The target is a bacterial enamine/imine deaminase.

Target sequence: MKFVSTPDCAPPAGHYSQGVVHGGLVWVSGMLAVDPATGERRLGTVEEQTRQALANVDAVLRAAGSSRDRVLKCTCYISDIELWGRVNAVYAEFFGDHKPARAVVPTRDLHYGFQVEIECVAAVGDSEGEGA

Starting binder sequence: SPNRKEVDFELTEEQLAEILELLKEKEEEAEEEDDRLYYIDDYIRARNKIKYYREAGGKGEPIPVRLVV

Predicted starting complex, target first:
Amino acid sequence: MKFVSTPDCAPPAGHYSQGVVHGGLVWVSGMLAVDPATGERRLGTVEEQTRQALANVDAVLRAAGSSRDRVLKCTCYISDIELWGRVNAVYAEFFGDHKPARAVVPTRDLHYGFQVEIECVAAVGDSEGEGA
Amino acid sequence: SPNRKEVDFELTEEQLAEILELLKEKEEEAEEEDDRLYYIDDYIRARNKIKYYREAGGKGEPIPVRLVV
Repeated sequence: MKFVSTPDCAPPAGHYSQGVVHGGLVWVSGMLAVDPATGERRLGTVEEQTRQALANVDAVLRAAGSSRDRVLKCTCYISDIELWGRVNAVYAEFFGDHKPARAVVPTRDLHYGFQVEIECVAAVGDSEGEGA
Repeated sequence: SPNRKEVDFELTEEQLAEILELLKEKEEEAEEEDDRLYYIDDYIRARNKIKYYREAGGKGEPIPVRLVV
């Protein structure tokens, strides 16, 4: 079991790791729109929040030896169902032709006034056996 | 924007209702799409705080809310 820690992702603000690698998978913690370079909480538009949250996810994926094209499941938490379309548009841009399994879950308040939080699970390393 | 910042407020239900009206006016007056979207998102935050306060049977205490100003 390996714990991901990269300066390219927002540092943990509680009792959790940015990601956990085990069994050829990386488990990426729920990411908020915190700027990893400054630690600022960026309560921009929900589009800006979604881009930063996905950038934080992407940083953990890279540090684990994964990529956005290897994401298996993505869960997006949104503070209001009215935000679904605007979050979805940014999400679709990020993944392009790749379509992970997904849930988008309306919640109540997220921490610090954020309107979106994103977690995912992705494949790590050479799981194909081609190098065997 | 360099002029936007997060501010923590503690506001009564009546003060939040006034903020909702103000945010709607600001959205309608906004000339830039980014500004309009900021007002929309703050509106959603403030509206939801009032909704949840009423659902919980609130008794006039100030409601914490974080907005982008």

Every structure and outcome here is a model's prediction, and none has been checked by experiment.

What does R45Y do to the starting design, our first incumbent? R45, in the binder's second helix, hydrogen-bonds to the target's G113 backbone and to Q115, against which it also rests.

Result: A large predicted loss. The model finds no reliable placement for the binder, perhaps because a rigid ring cannot reproduce arginine's flexible reach and hydrogen bonds.

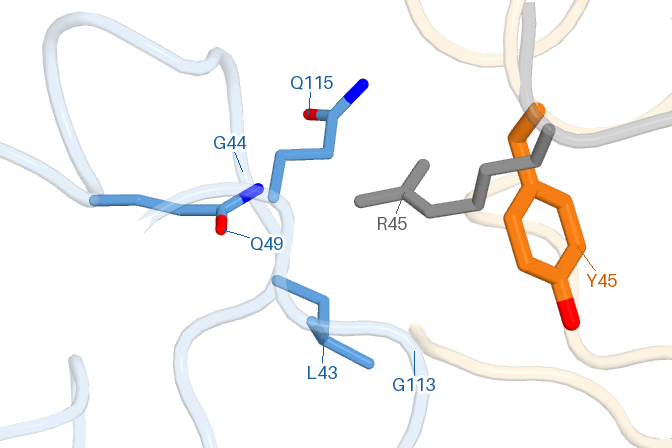
R45Y, with the old side chain in gray, the new in orange, and target residues including G113 and Q115 in blue. Throughout, dashed lines are the polar contacts of just the one model drawn; the description keeps to bonds found in a majority of the models.

How does D41L fare? On the same helix, D41 forms a salt bridge with target R86, hydrogen-bonds to the target's V46 backbone and contacts its Q115, but sits near the like-charged target E47.

Result: The design ranks far lower, and its binding position is uncertain. Losing the carboxylate's polar bonds probably outweighs any relief from repulsion.

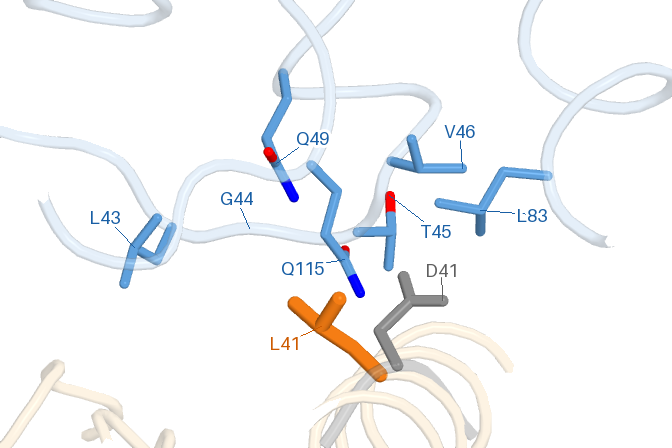
D41L laid onto the earlier design's pose, near target V46 and Q115.

Can the small hydroxyl side chain of R45T stand in for arginine at target G113 and Q115?

Result: By the model, this design is much less likely to bind. No clear complex emerges, and threonine is probably too short to reach those partners.

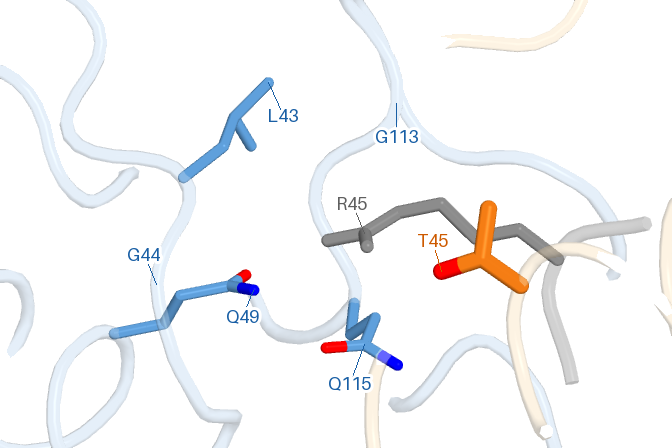
R45T beside target G113 and Q115.

What about K49R, where the binder's second helix makes a salt bridge with target D109?

Result: Predicted affinity is about the same, so the incumbent stays. Arginine makes the same bridge, suggesting that either positive side chain serves.

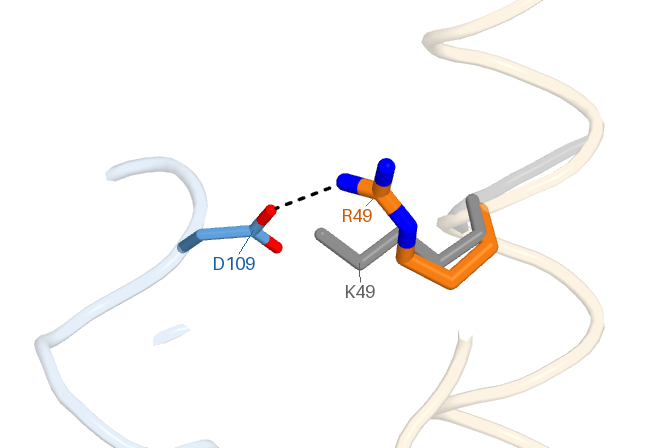
K49R with target D109.

What happens when R47A and Y52F come together? In the binder's second helix, R47 pairs with the target's acidic D80 and E82, while Y52 leans on target R108.

Result: The modelled interaction gets much weaker, with no dependable pose. Removing the salt bridges is a plausible cause, but its effect cannot be separated from that of losing tyrosine's hydroxyl.

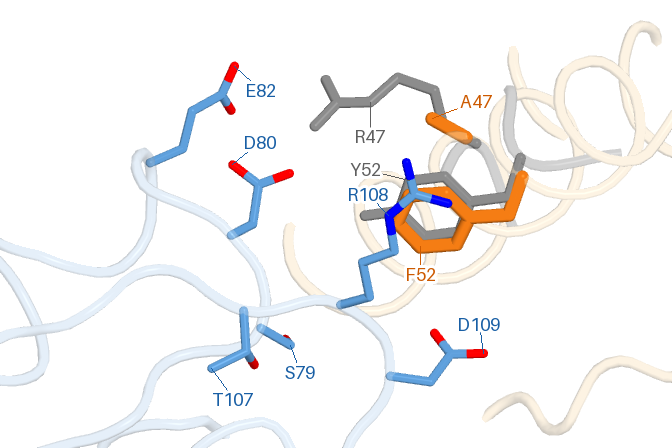
R47A and Y52F near target D80, E82 and R108.

Where does L37H with D41A land? Binder L37, also in the second helix, lies against target T45, and binder D41 engages target V46, R86 and Q115.

Result: It ranks far below the incumbent, and the model cannot place it with confidence. Alanine, like leucine earlier, lacks the carboxylate, though the histidine may contribute too.

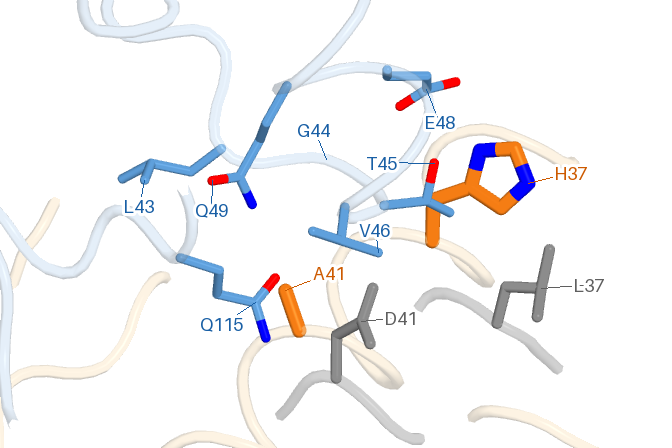
L37H and D41A near target T45, V46 and Q115.

Binder Y52 rests on the positively charged target R108. What follows if Y52E puts an acid there?

Result: Predicted affinity is lower. E52 loses the packing and sits near target D109, which probably repels it. Elsewhere, binder R45 gains contact with target L43, while the binder's D41 backbone loses its hydrogen bond to target Q115.

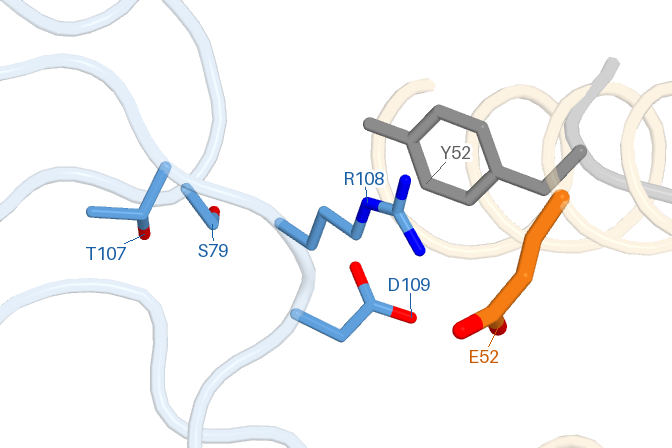
Y52E beside target R108 and D109.

How does the binder respond to R45P, which puts proline in place of the arginine bonded to target G113 and Q115?

Result: The predicted loss is large, and the pose is unresolved. Proline cannot donate those hydrogen bonds and may also distort the helix.

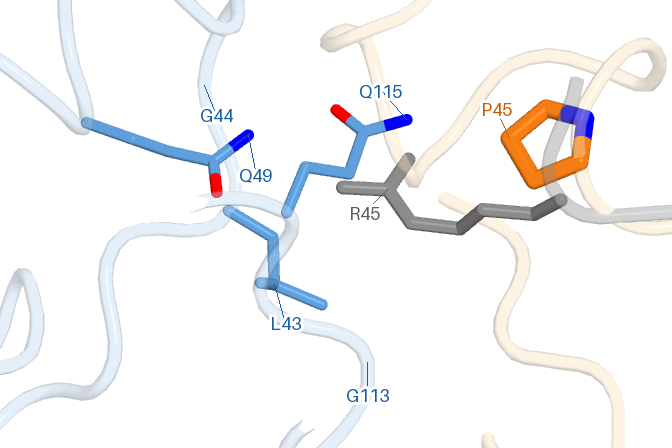
R45P laid onto the earlier design's pose, near target G113 and Q115.

Histidine can donate hydrogen bonds, so can R45H take over arginine's links to target G113 and Q115?

Result: This design ranks much lower. It has no trustworthy placement, which suggests that a donor here also needs length and suitable geometry.

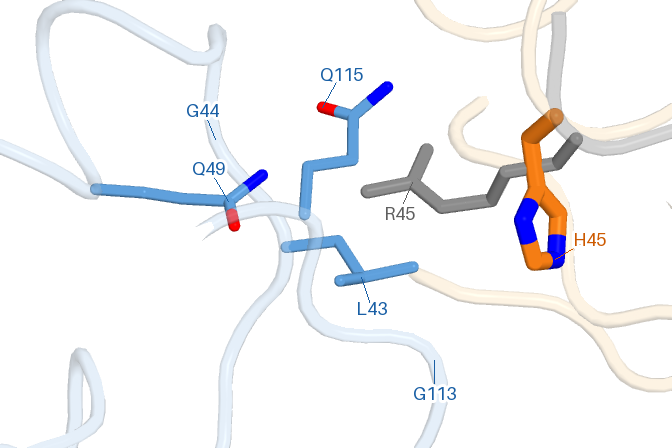
R45H with target G113 and Q115.

What do the tyrosines of E6Y and I44Y bring? E6, in the binder's first strand, touches target L43 and hydrogen-bonds to its backbone. I44, in the binder's second helix, sits against target D80.

Result: Binding is far less likely, by the model, and no definite interface forms. A bulky ring at position 44 might crowd the target, but neither edit is tested alone.

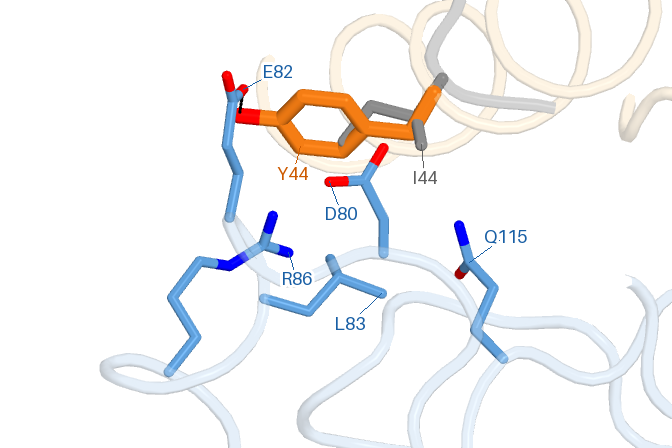
I44Y near target D80, E82 and L83.

How do L37F and Y38F compare with the incumbent? Both old residues touch target T45, and binder Y38 also contacts target G44 and hydrogen-bonds to target E48.

Result: The modelled interaction gets weaker, and the new contacts are too uncertain to read. The missing hydroxyl at 38, the extra bulk at 37, or both could be responsible.

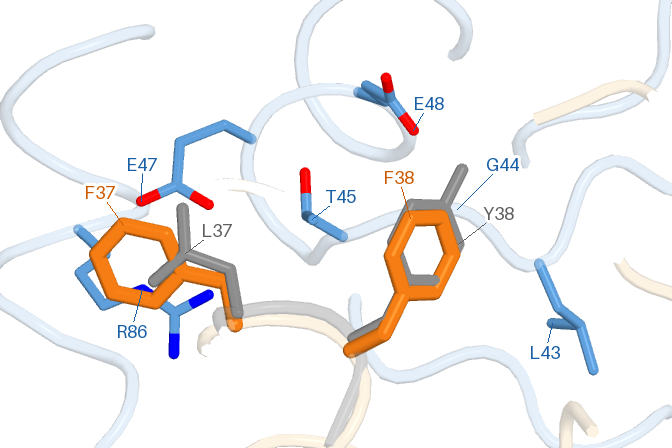
L37F and Y38F near target G44, T45 and E48.

What comes of pairing E6I with I40M? Binder E6 contacts target L43 through packing and a hydrogen bond, whereas I40, in the binder's second helix, only grazes target R86.

Result: A predicted gain, and both edits enter the incumbent. I6 keeps the packing on target L43 without the hydrogen bond, and M40 remains at the fringe of target R86. A nonpolar partner may suit the leucine better, although the credit cannot be divided between the edits.

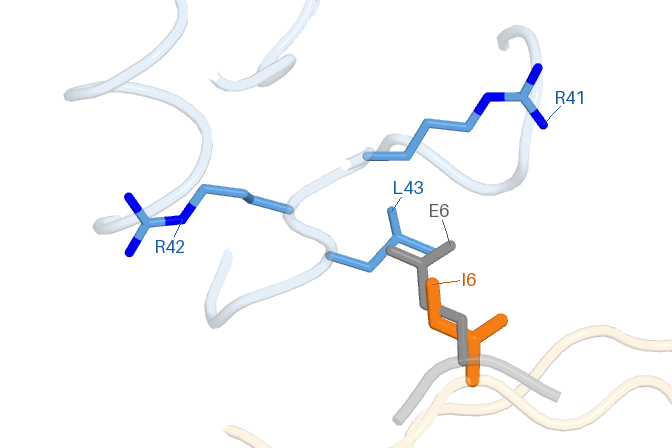
E6I beside target R41 and L43.

On this new background, can R45L offer nonpolar packing in exchange for arginine's hydrogen bonds to target G113 and Q115?

Result: Predicted affinity is far lower, with no settled binding position. Leucine's side chain makes no hydrogen bonds, and packing apparently cannot compensate.

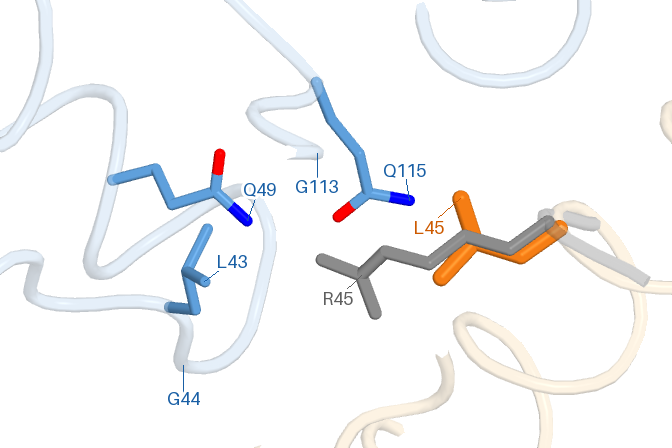
R45L near target L43, G113 and Q115.

What does R66V change? R66, in the binder's second strand, lies against target L43 and Y112 and hydrogen-bonds to the latter's backbone, with the like-charged target R41 close by.

Result: The modelled interaction gets stronger, and R66V is carried forward. V66 nestles against target Y112 and G113. Target R41 now touches binder I6 and forms a salt bridge with binder D8, while binder Y52 gains contact with target D109. Removing a competing positive charge probably frees R41 to engage the first strand.

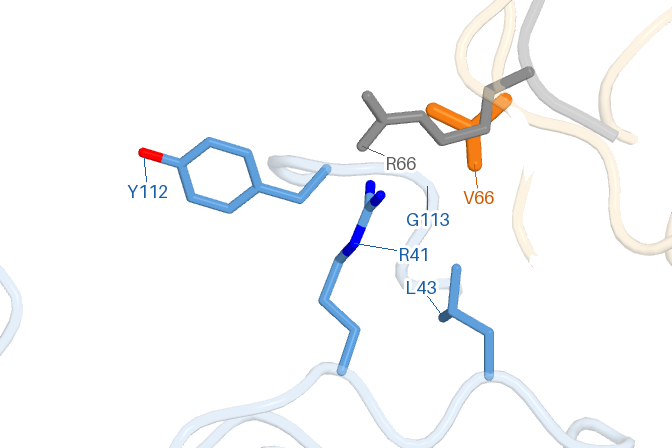
R66V among target R41, L43, Y112 and G113.

What if L37I accompanies the charge reversal K49E? Binder L37 touches target T45, and binder K49 lies against target D109 in a salt bridge.

Result: The design ranks far lower. I37 still touches T45, but E49 now faces a like charge in D109. Binder D41 loses its contacts with target Q115, and binder I44 shifts from target L83 to E82. The charge reversal looks the likelier cause, though it is not isolated.

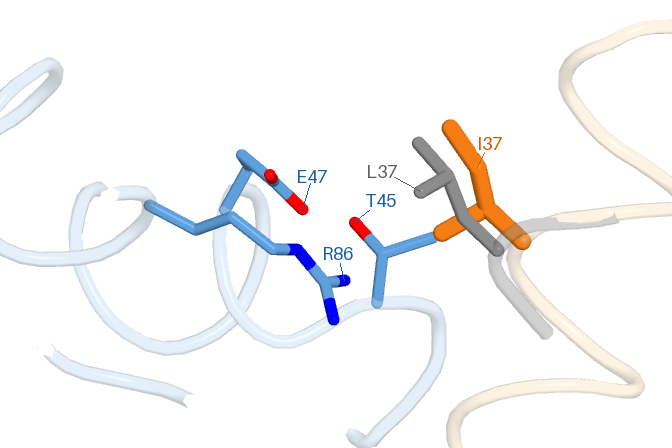
L37I near target T45, E47 and R86.

Glutamine is polar and flexible, so how does R45Q manage where arginine bonds to target G113 and Q115?

Result: There is a large predicted loss. Q45 keeps the hydrogen bond to the G113 backbone but no longer engages Q115. Binder D41 loses its backbone bond to Q115 too, and binder I44 and V66 part from target L83 and Y112, respectively. Holding G113 and Q115 together appears to matter.

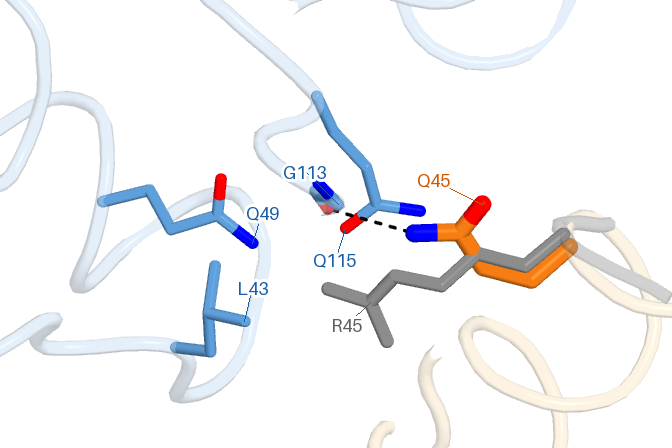
R45Q beside target G113 and Q115.

What is the effect of reversing a charge with D34K? In the incumbent, this second-helix aspartate merely brushes target T45.

Result: Predicted affinity is higher, and D34K joins the incumbent. K34 forms a salt bridge with target E48. Aspartate sat near that same acid in the starting design, so better charge matching is the likely reason.

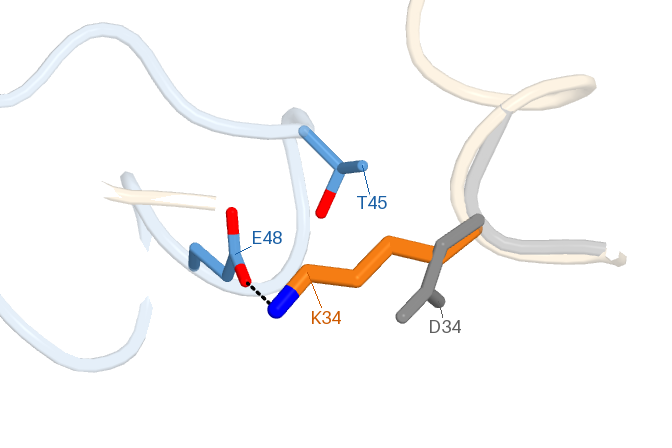
D34K with target T45 and E48.

Does K49R behave differently in the present incumbent, where lysine both touches target D109 and pairs with its charge?

Result: The ranking hardly moves, and lysine is retained. R49 keeps the salt bridge without the packing, again suggesting that charge matters most here.

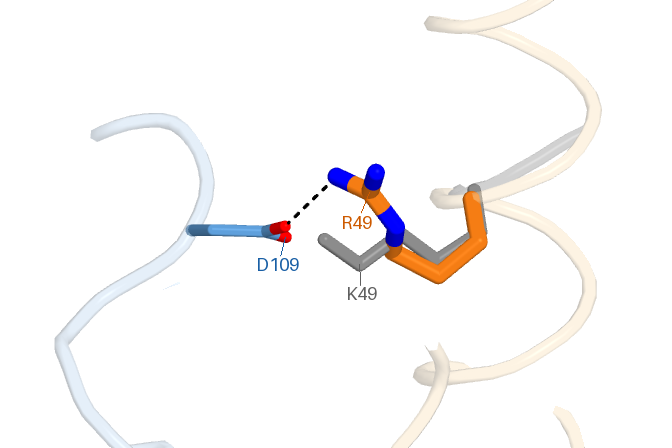
K49R facing target D109.

How does Y52R fare, placing a positive charge where the binder's tyrosine lies across target R108 and D109?

Result: The model rates it less likely to bind. R52 makes only glancing contact with R108. As with glutamate at this position, a charged chain seems a poor replacement for the ring's packing.

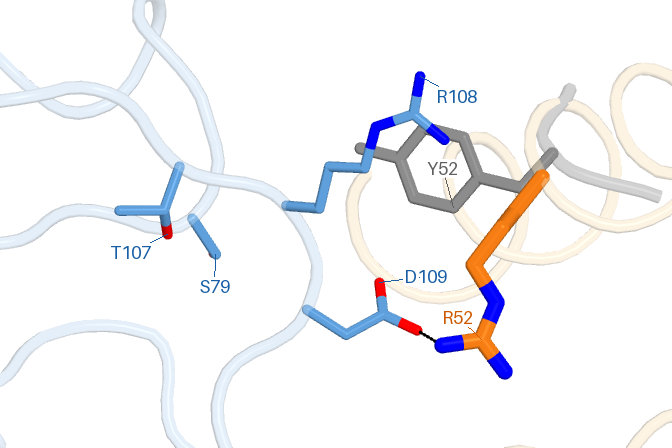
Y52R near target R108 and D109.

The best design overall carries E6I, D34K, I40M and R66V. It ranks far higher than the start, and its interface is predicted with confidence.

Final binder sequence: SPNRKIVDFELTEEQLAEILELLKEKEEEAEEEKDRLYYMDDYIRARNKIKYYREAGGKGEPIPVVLVV

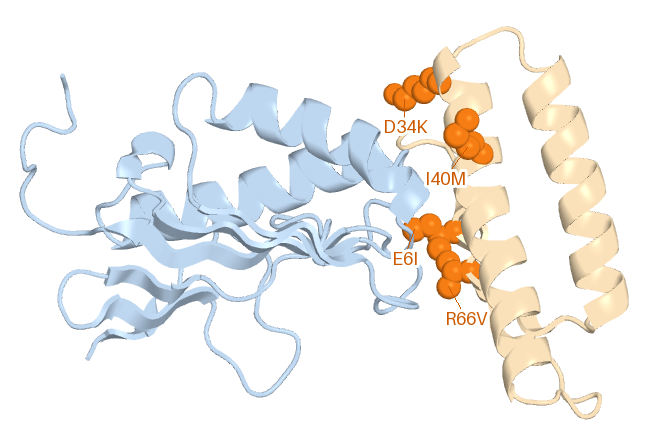
The whole final complex, with the target pale blue, the binder pale orange, and side chains that differ from the start as orange spheres.

For this target, the predictions favor a binder helix anchored by R45, which reaches target G113 and Q115, and by D41, which engages target V46 and R86. Every design that replaces either shows a large predicted loss. Around them, the favored charges complement the target's: lysine at binder position 34 for target E48, and lysine or arginine at 49 for target D109. The best design also keeps binder R47 and N48 at the target's acidic patch around D80, and binder E55 opposite target R108, though none of these is tested alone.

For packing, the predictions favor tyrosine at binder position 52, over target R108 and D109. They also support keeping binder L37, Y38 and I44, on evidence from paired edits only. On the binder's strands, they favor compact nonpolar side chains, with I6 and V68 against target L43 and V66 against target Y112. They argue against a charged side chain at binder position 52, an acid facing target E48 or D109, and a positive charge beside target R41.